# A minibinder along the helix and strand of a helix-turn-helix protein

The starting design is an 88-residue minibinder that pairs one strand with a strand of its target, a helix-turn-helix protein from *Anatilimnocola aggregata*, and sets helices around that pairing. All structures and binding outcomes here are computational predictions, and none comes from an assay.

Target: MSLEDQLRTAIKDSGQPGLAIAKATGVSQPAISRFLSGEDIRFSAASKLAEYFGLELRPVDQKAKKPAPKR

Starting design: HNESEEEMRERNSRAIKRIVKEKAEGKLSKKEAARMAFEYVMPFVKEIAEVAGVEFVIGPIGEDSLEELRLLEDAFEKYVEAKKAAAQ

Predicted structure:
């Protein structure tokens, strides 16, 4: 699942109307609507949305199917 | 004016280093640091992941946000150094 789709899912799961999100974040309601429909969004807007929902971009170690080598 | 991709990559890497420093000094909240890091990393996120061998996810801000920021800093620096080496 892409990072954009993860953010879309978080927004949809919040159940908040797009207008309320727009007022809280400063991201325009049309931009939010287009993003939820699958279109791109500016990275600055995506960051404001993530912040509003208490989300961060996190690095995780790749958990390969192969075990990590021992030291 | 017109910034090259290389210039933006290096500028964003420096910005991550500043965010890590300011967060460590208590000058940024968890949310502020997370938002800024998100904005600076996203333009290069796929290349950073490939070069540094990390995966990125979006999830709730954790308790050890400084540690995660330092991992971001390290991954981005590996990416910047790899691009410099490729450019020779």
């Amino acid at each position: 699942m892409s990072l954009e789709d993860q953010l879309r899912t978080a927004i949809k799961d919040s159940g908040q109307p797009g207008l309320a999100i727009a007022k809280a974040t400063g991201v325009s309601q049309p931009a939010i609507s287009r993003f939820l429909s699958g279109e791109d969004i500016r990275f600055s807007a995506a960051s404001k949305l993530a912040e509003y929902f208490g989300l961060e971009l996190r690095p995780v170690d790749q958990k390969a199917k192969k075990p990590a080598p021992k030291r | 004016h017109n910034e090259s991709e290389e210039e933006m990559r290096e500028r964003n890497s420096r910005a991550i280093k500043r965010i890590v420093k300011e967060k460590a000094e208590g000058k940024l909240s968890k949310k502020e640091a997370a938002r800024m890091a998100f904005e600076y990393v996203m333009p290069f996120v796929k290349e950073i992941a490939e070069v540094a061998g990390v995966e990125f996810v979006i999830g709730p801000i954790g308790e050890d946000s400084l540690e995660e920021l330092r991992l971001l800093e390290d991954a981005f620096e590996k990416y910047v150094e790899a691009k410099k080496a490729a450019a020779q």

Binder residues E55, V57, G59 and I61 make backbone hydrogen bonds with target V60, R58, E56 and G54, respectively. On the binder's second helix, R35, F38 and M42 lie along the target helix that carries F43 to E51. The binder's fourth helix rests against target R58 and P59.

## The helices around the paired strands

The first variant combines L71A and E73K, and the predicted effect is positive. In the binder's fourth helix, alanine keeps the leucine's contact with target P59, while position 73 has no lasting contact with either charge. The contacts explain neither the gain nor which mutation supplies it. Both enter the working design.

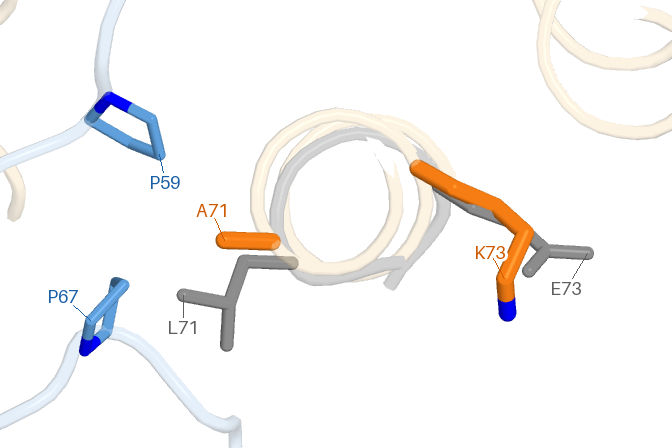
L71A and E73K, with old side chains gray, new ones orange, and target P59 and P67 blue. Only one of the repeated predictions is pictured each time, with dashes for its possible hydrogen bonds; the text follows the consensus of the predictions, so the two can differ.

With F38A, the modelled interaction gets much weaker. The phenylalanine reaches from the second helix to cover target A46, S47 and A50, and without it the binder cannot be placed reliably. Those small residues probably leave room that a ring fills and a methyl group cannot.

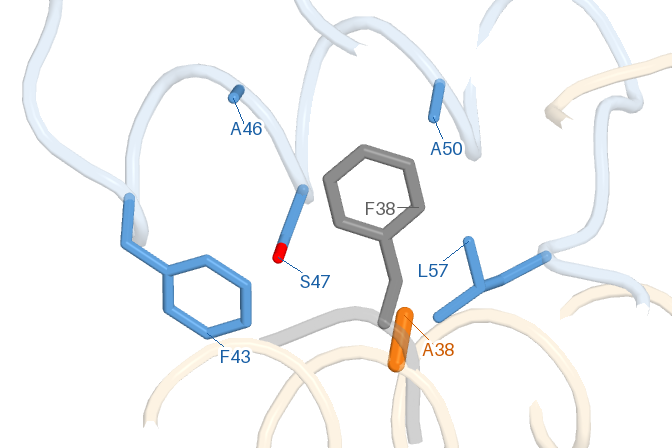
F38A with target F43, A46, S47, A50 and L57.

E67Y is computed to be strongly unfavorable. This fourth-helix glutamate has no persistent contact with the target, yet tyrosine leaves the binding mode uncertain. The contacts offer no explanation.

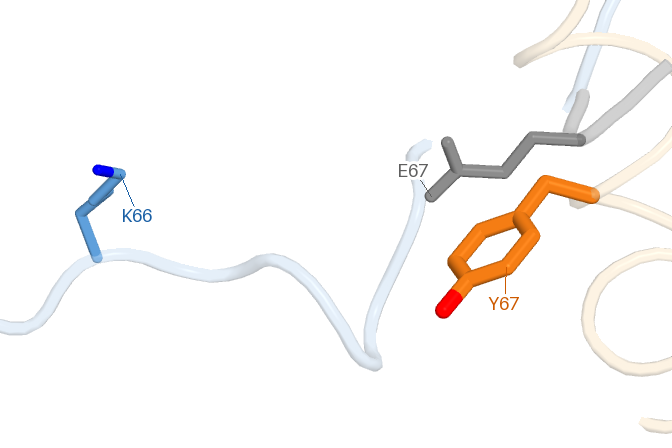
E67Y with target K66.

K31E and E68A together have a negative predicted effect. Binder K31 leans on target E51, which the new glutamate only grazes, perhaps through repulsion. Alanine at 68 removes a like charge near target E56, but also gives up packing against it, keeping only target R58. Either loss could matter.

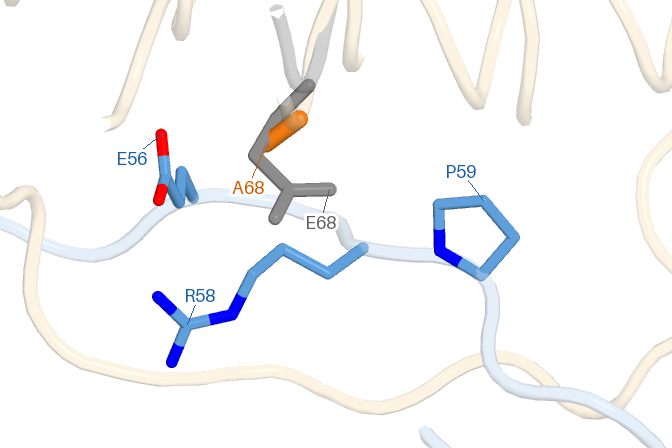
E68A with target E56, R58 and P59.

## The strand pairing and its flanks

E55Q leaves the modelled interaction essentially unchanged, and the working design keeps its glutamate. The hydrogen bond to target V60 survives, as one would expect of a bond between backbones. New contacts, from the glutamine to target Q62 and from binder V57 to target R58, bring no evident benefit.

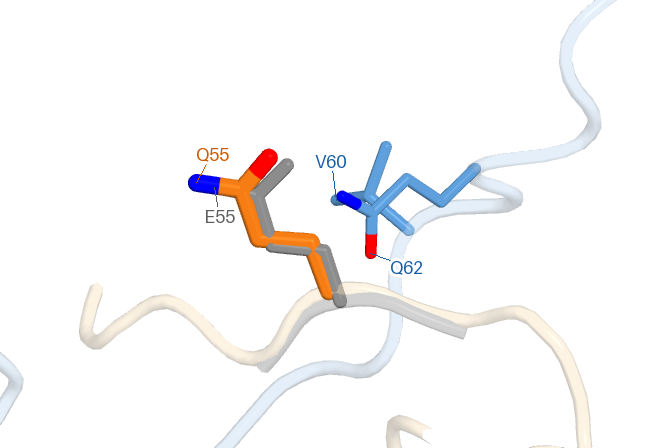
E55Q with target V60 and Q62.

For R35E with I58F, the predicted effect is strongly negative. The charge reversal replaces a salt bridge to target E51 with two neighboring acids and loses contact with target S47 and K48. On the strand, phenylalanine adds target A50 and L57 to the isoleucine's contacts, while binder F38 loses its hold on A50. Repulsion and crowding are both plausible, and this variant cannot separate them.

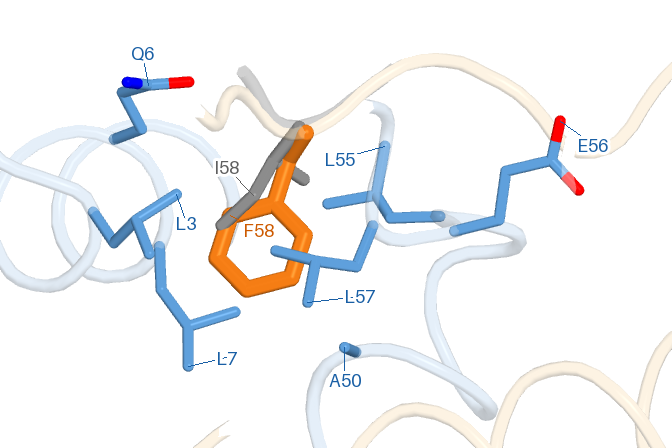
I58F among target L3, Q6, A50, L55 and L57.

L72Y makes the modelled interaction much weaker. The fourth-helix leucine sits against target L57 and P59. Tyrosine keeps both, reaches target R58 and hydrogen-bonds to the L57 backbone, and further contacts appear elsewhere. Those additions do not explain the loss, though accommodating the ring may carry a cost.

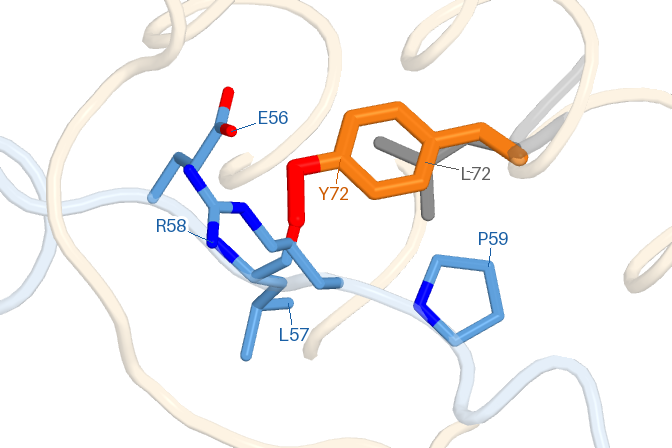
L72Y with target L57, R58 and P59.

V57E is computed to be about neutral and is not kept. The glutamate preserves the backbone bond to target R58 and the contact with target V60, and adds a salt bridge to R58. That attraction may be offset by losing valine, which suits a strand better.

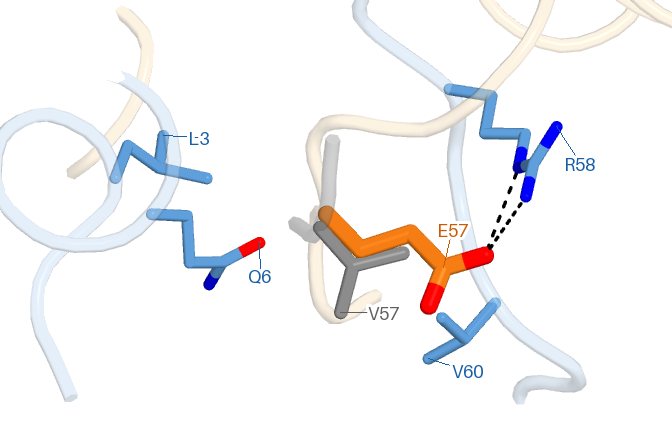
V57E with target R58 and V60.

Combining E55D with I61R is computed to be unfavorable. Aspartate retains the backbone bond to target V60. In the binder loop after the strand, however, arginine loses the isoleucine's backbone bond to target G54 and its packing against target G54 and L55, touching only E56. That end of the pairing may loosen, although the aspartate could also contribute.

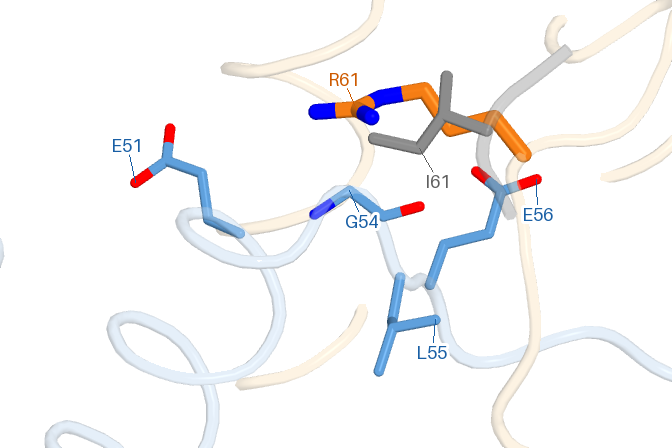
I61R with target G54, L55 and E56.

When E55D comes with F56L, the modelled interaction gets weaker. The bond to target V60 again holds, but where binder F56 spans target L3, L57 and P59, leucine reaches only the proline. Lost hydrophobic coverage is a likely cause, with the caveat that E55D is never tested alone.

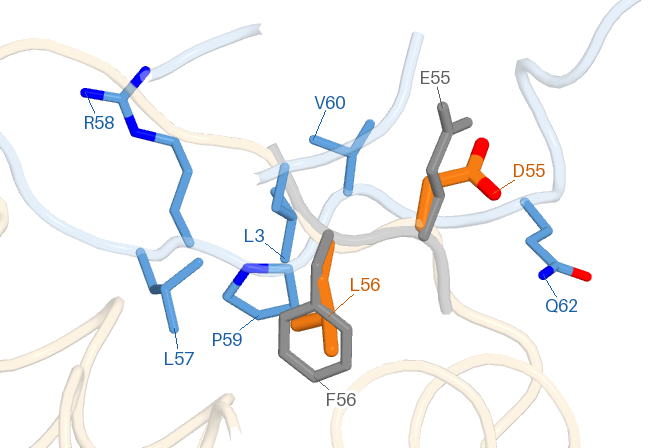
F56L and E55D with target L3, L57, P59, V60 and Q62.

G53V with E55L has a large negative predicted effect. Binder G53, in the loop entering the strand, only brushes target D61 and Q62, and binder E55 pairs with target V60. The variant yields no dependable arrangement of the complex. Valine may resist a backbone turn that glycine allows, but the leucine's part is unresolved.

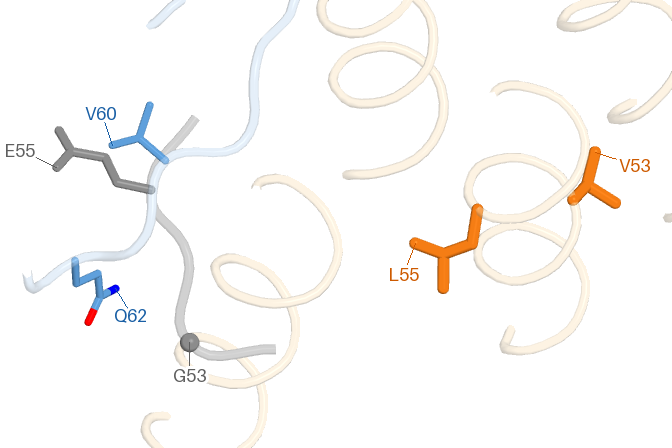
E55L and G53V, overlaid on the earlier design's pose, with target V60 and Q62.

## The patch around target F43

V41W and P43W together are computed to be highly unfavorable. Binder V41, on the second helix, contacts target L57, and binder P43, just beyond it, contacts target F43. With two tryptophans, the binder's placement becomes uncertain. They may be too bulky here, or the proline may be needed to shape the junction between helices.

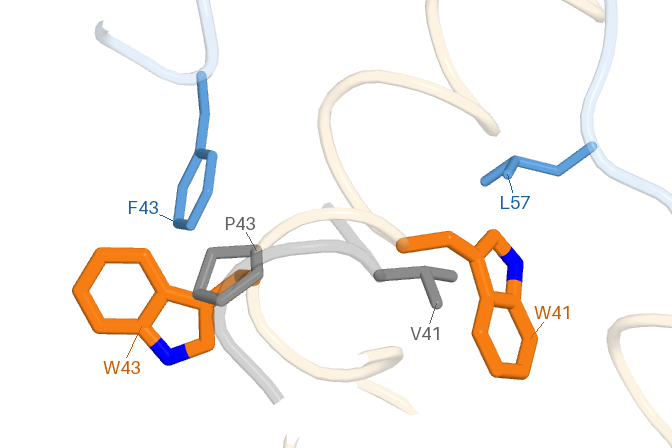
V41W and P43W with target F43 and L57.

The predicted effect of M42T with S65G is negative. Binder M42 bridges target L3, F43 and L57, whereas threonine retains only F43. Glycine at 65 also removes a faint contact between the fourth helix and target E56. The shorter reach at 42 looks relevant, though this pair does not isolate it.

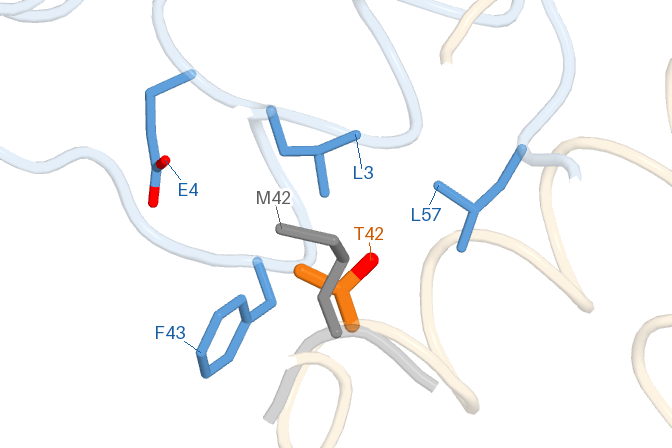
M42T with target L3, F43 and L57.

## The face formed by target E56, R58 and P59

With E68M, the modelled interaction gets stronger, and the mutation joins the working design. Methionine lies against target E56 and R58 as the glutamate does, but without setting a negative charge beside E56. Keeping the packing while shedding the charge may be the advantage, since alanine, in the earlier pair, loses the E56 contact. The surroundings shift too: binder D64 gains a salt bridge to target R58 while approaching the like-charged E56, and binder P60 loses its hydrogen bond to R58.

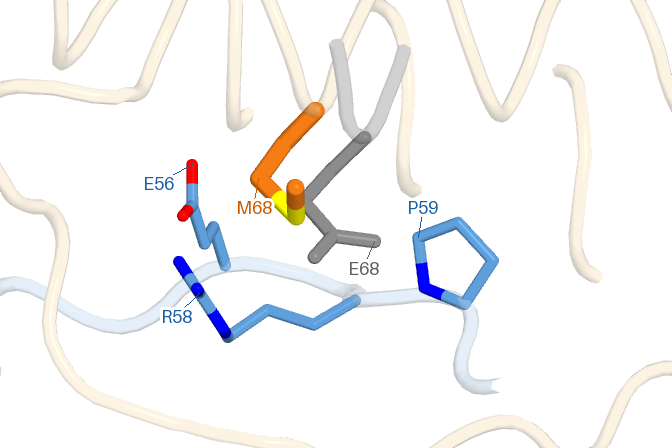
E68M with target E56, R58 and P59.

E63K with L72V is computed to be unfavorable. Binder loop position 63 has no stable contact before or after. Valine only skims target L57 and P59, where leucine sits against the proline, and binder M42 trades target L3 and L57 for E4 and A46. Taken with the tyrosine variant, this suggests that leucine is about the size that fits at 72.

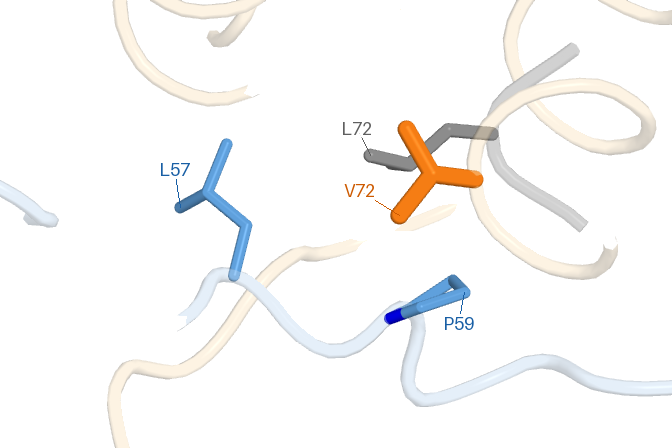
L72V with target L57 and P59.

## The second helix and the neighboring strand

E39S with G59A has no appreciable predicted effect, and neither is carried forward. Serine makes only glancing contact with target S44 and S47, where the glutamate rests on S44. Alanine preserves the backbone bond to target E56, and some hydrophobic contacts appear elsewhere. Both positions may be tolerant, or small effects may cancel.

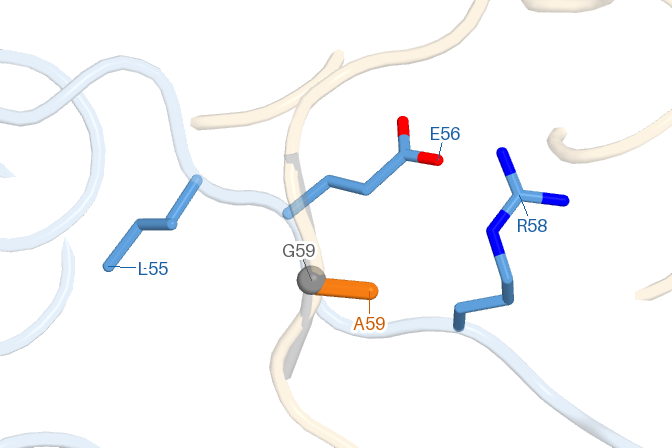
G59A with target L55, E56 and R58.

F38H and V45D make the modelled interaction far weaker. Binder F38 covers target A46, S47 and A50, and binder V45, on the third helix, meets target L3. The variant has no trustworthy docked position. Burying a polar ring and a carboxylate at these largely nonpolar sites is probably costly, though their shares are unknown.

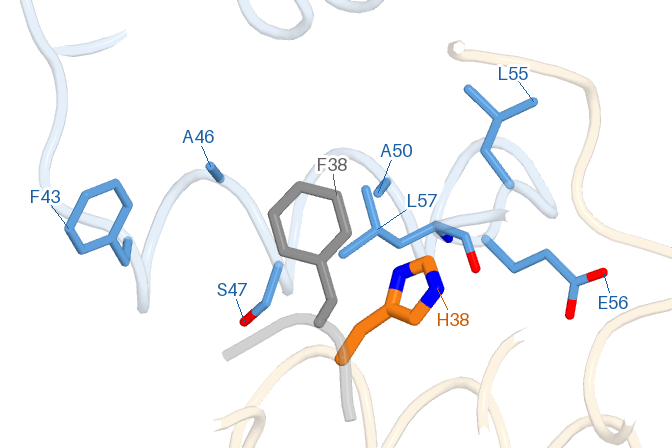
F38H, overlaid on the earlier design's pose, with target A46, S47 and A50.

M42I has a negative predicted effect. Like threonine, isoleucine keeps target F43 but loses target L3 and L57. Because this mutation stands alone and remains hydrophobic, it suggests that methionine's length and flexibility are what count.

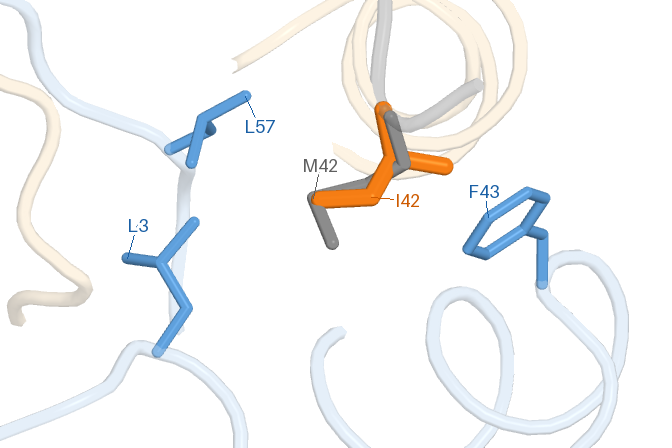
M42I with target L3, F43 and L57.

R35A with E50D is computed to be unfavorable. Alanine still touches target E51, and its backbone hydrogen-bonds to target S47, but the arginine's salt bridge and its packing against target S47 and K48 are gone. Binder position 50 has no sustained contact in either form, so losing the arginine is the likelier, though unproven, cause.

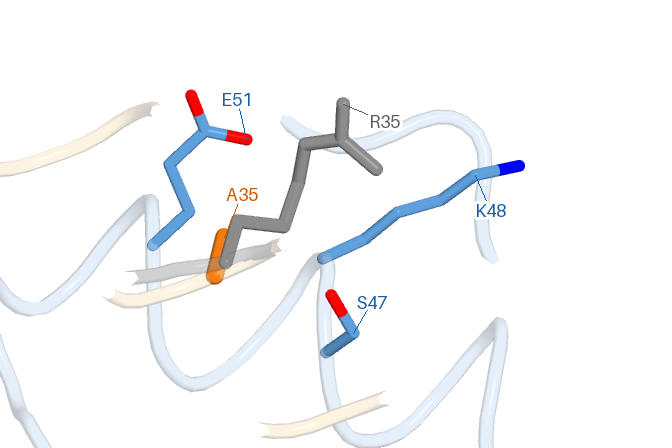
R35A with target S47, K48 and E51.

## The whole interface

The best design carries E68M, L71A and E73K, all in the fourth helix, and its modelled interaction is much stronger than that of the starting design. Its interface is predicted with confidence, and the backbone pairing now extends to binder G53 and target Q62.

Final design: HNESEEEMRERNSRAIKRIVKEKAEGKLSKKEAARMAFEYVMPFVKEIAEVAGVEFVIGPIGEDSLEMLRALKDAFEKYVEAKKAAAQ

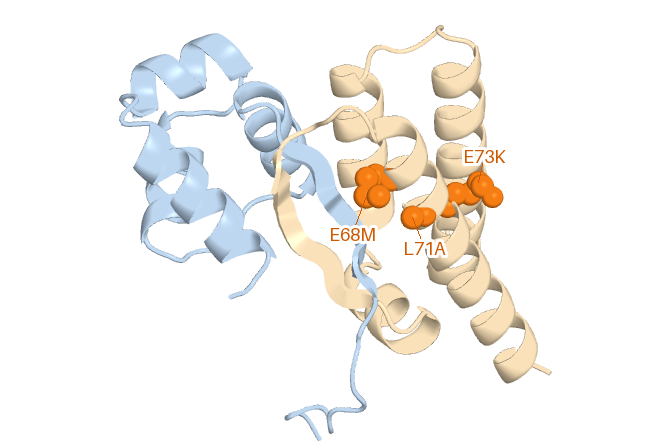
The final complex, with the target pale blue, the binder pale orange, and the side chains changed by E68M, L71A and E73K as orange spheres.

The predictions favor a binder whose backbone at 55, 57, 59 and 61 pairs with the target's strand, with hydrophobic side chains fitted closely around it. On the binder, that means phenylalanine at 38 over target A46, S47 and A50, and a long, flexible methionine at 42 spanning target L3, F43 and L57. It also means a long, uncharged side chain at 68 across target E56 and R58, and leucine at 72 against target P59. Alanine at 71 and lysine at 73 are favored as a pair. Less directly, paired mutations support arginine at 35 opposite target E51, an aromatic ring at 56 and isoleucine at 61. Glutamine at 55 and glutamate at 57 are each tolerated.

The predictions argue against shortening binder residues 38 or 42, and against tyrosine at 67 or 72. From paired mutations, they also caution against an acid facing target E51, polar groups at 38 and 45, and great bulk at 41 and 43. Extra contacts alone do not ensure stronger predicted binding to this target, where the size and charge of each side chain appear to matter more.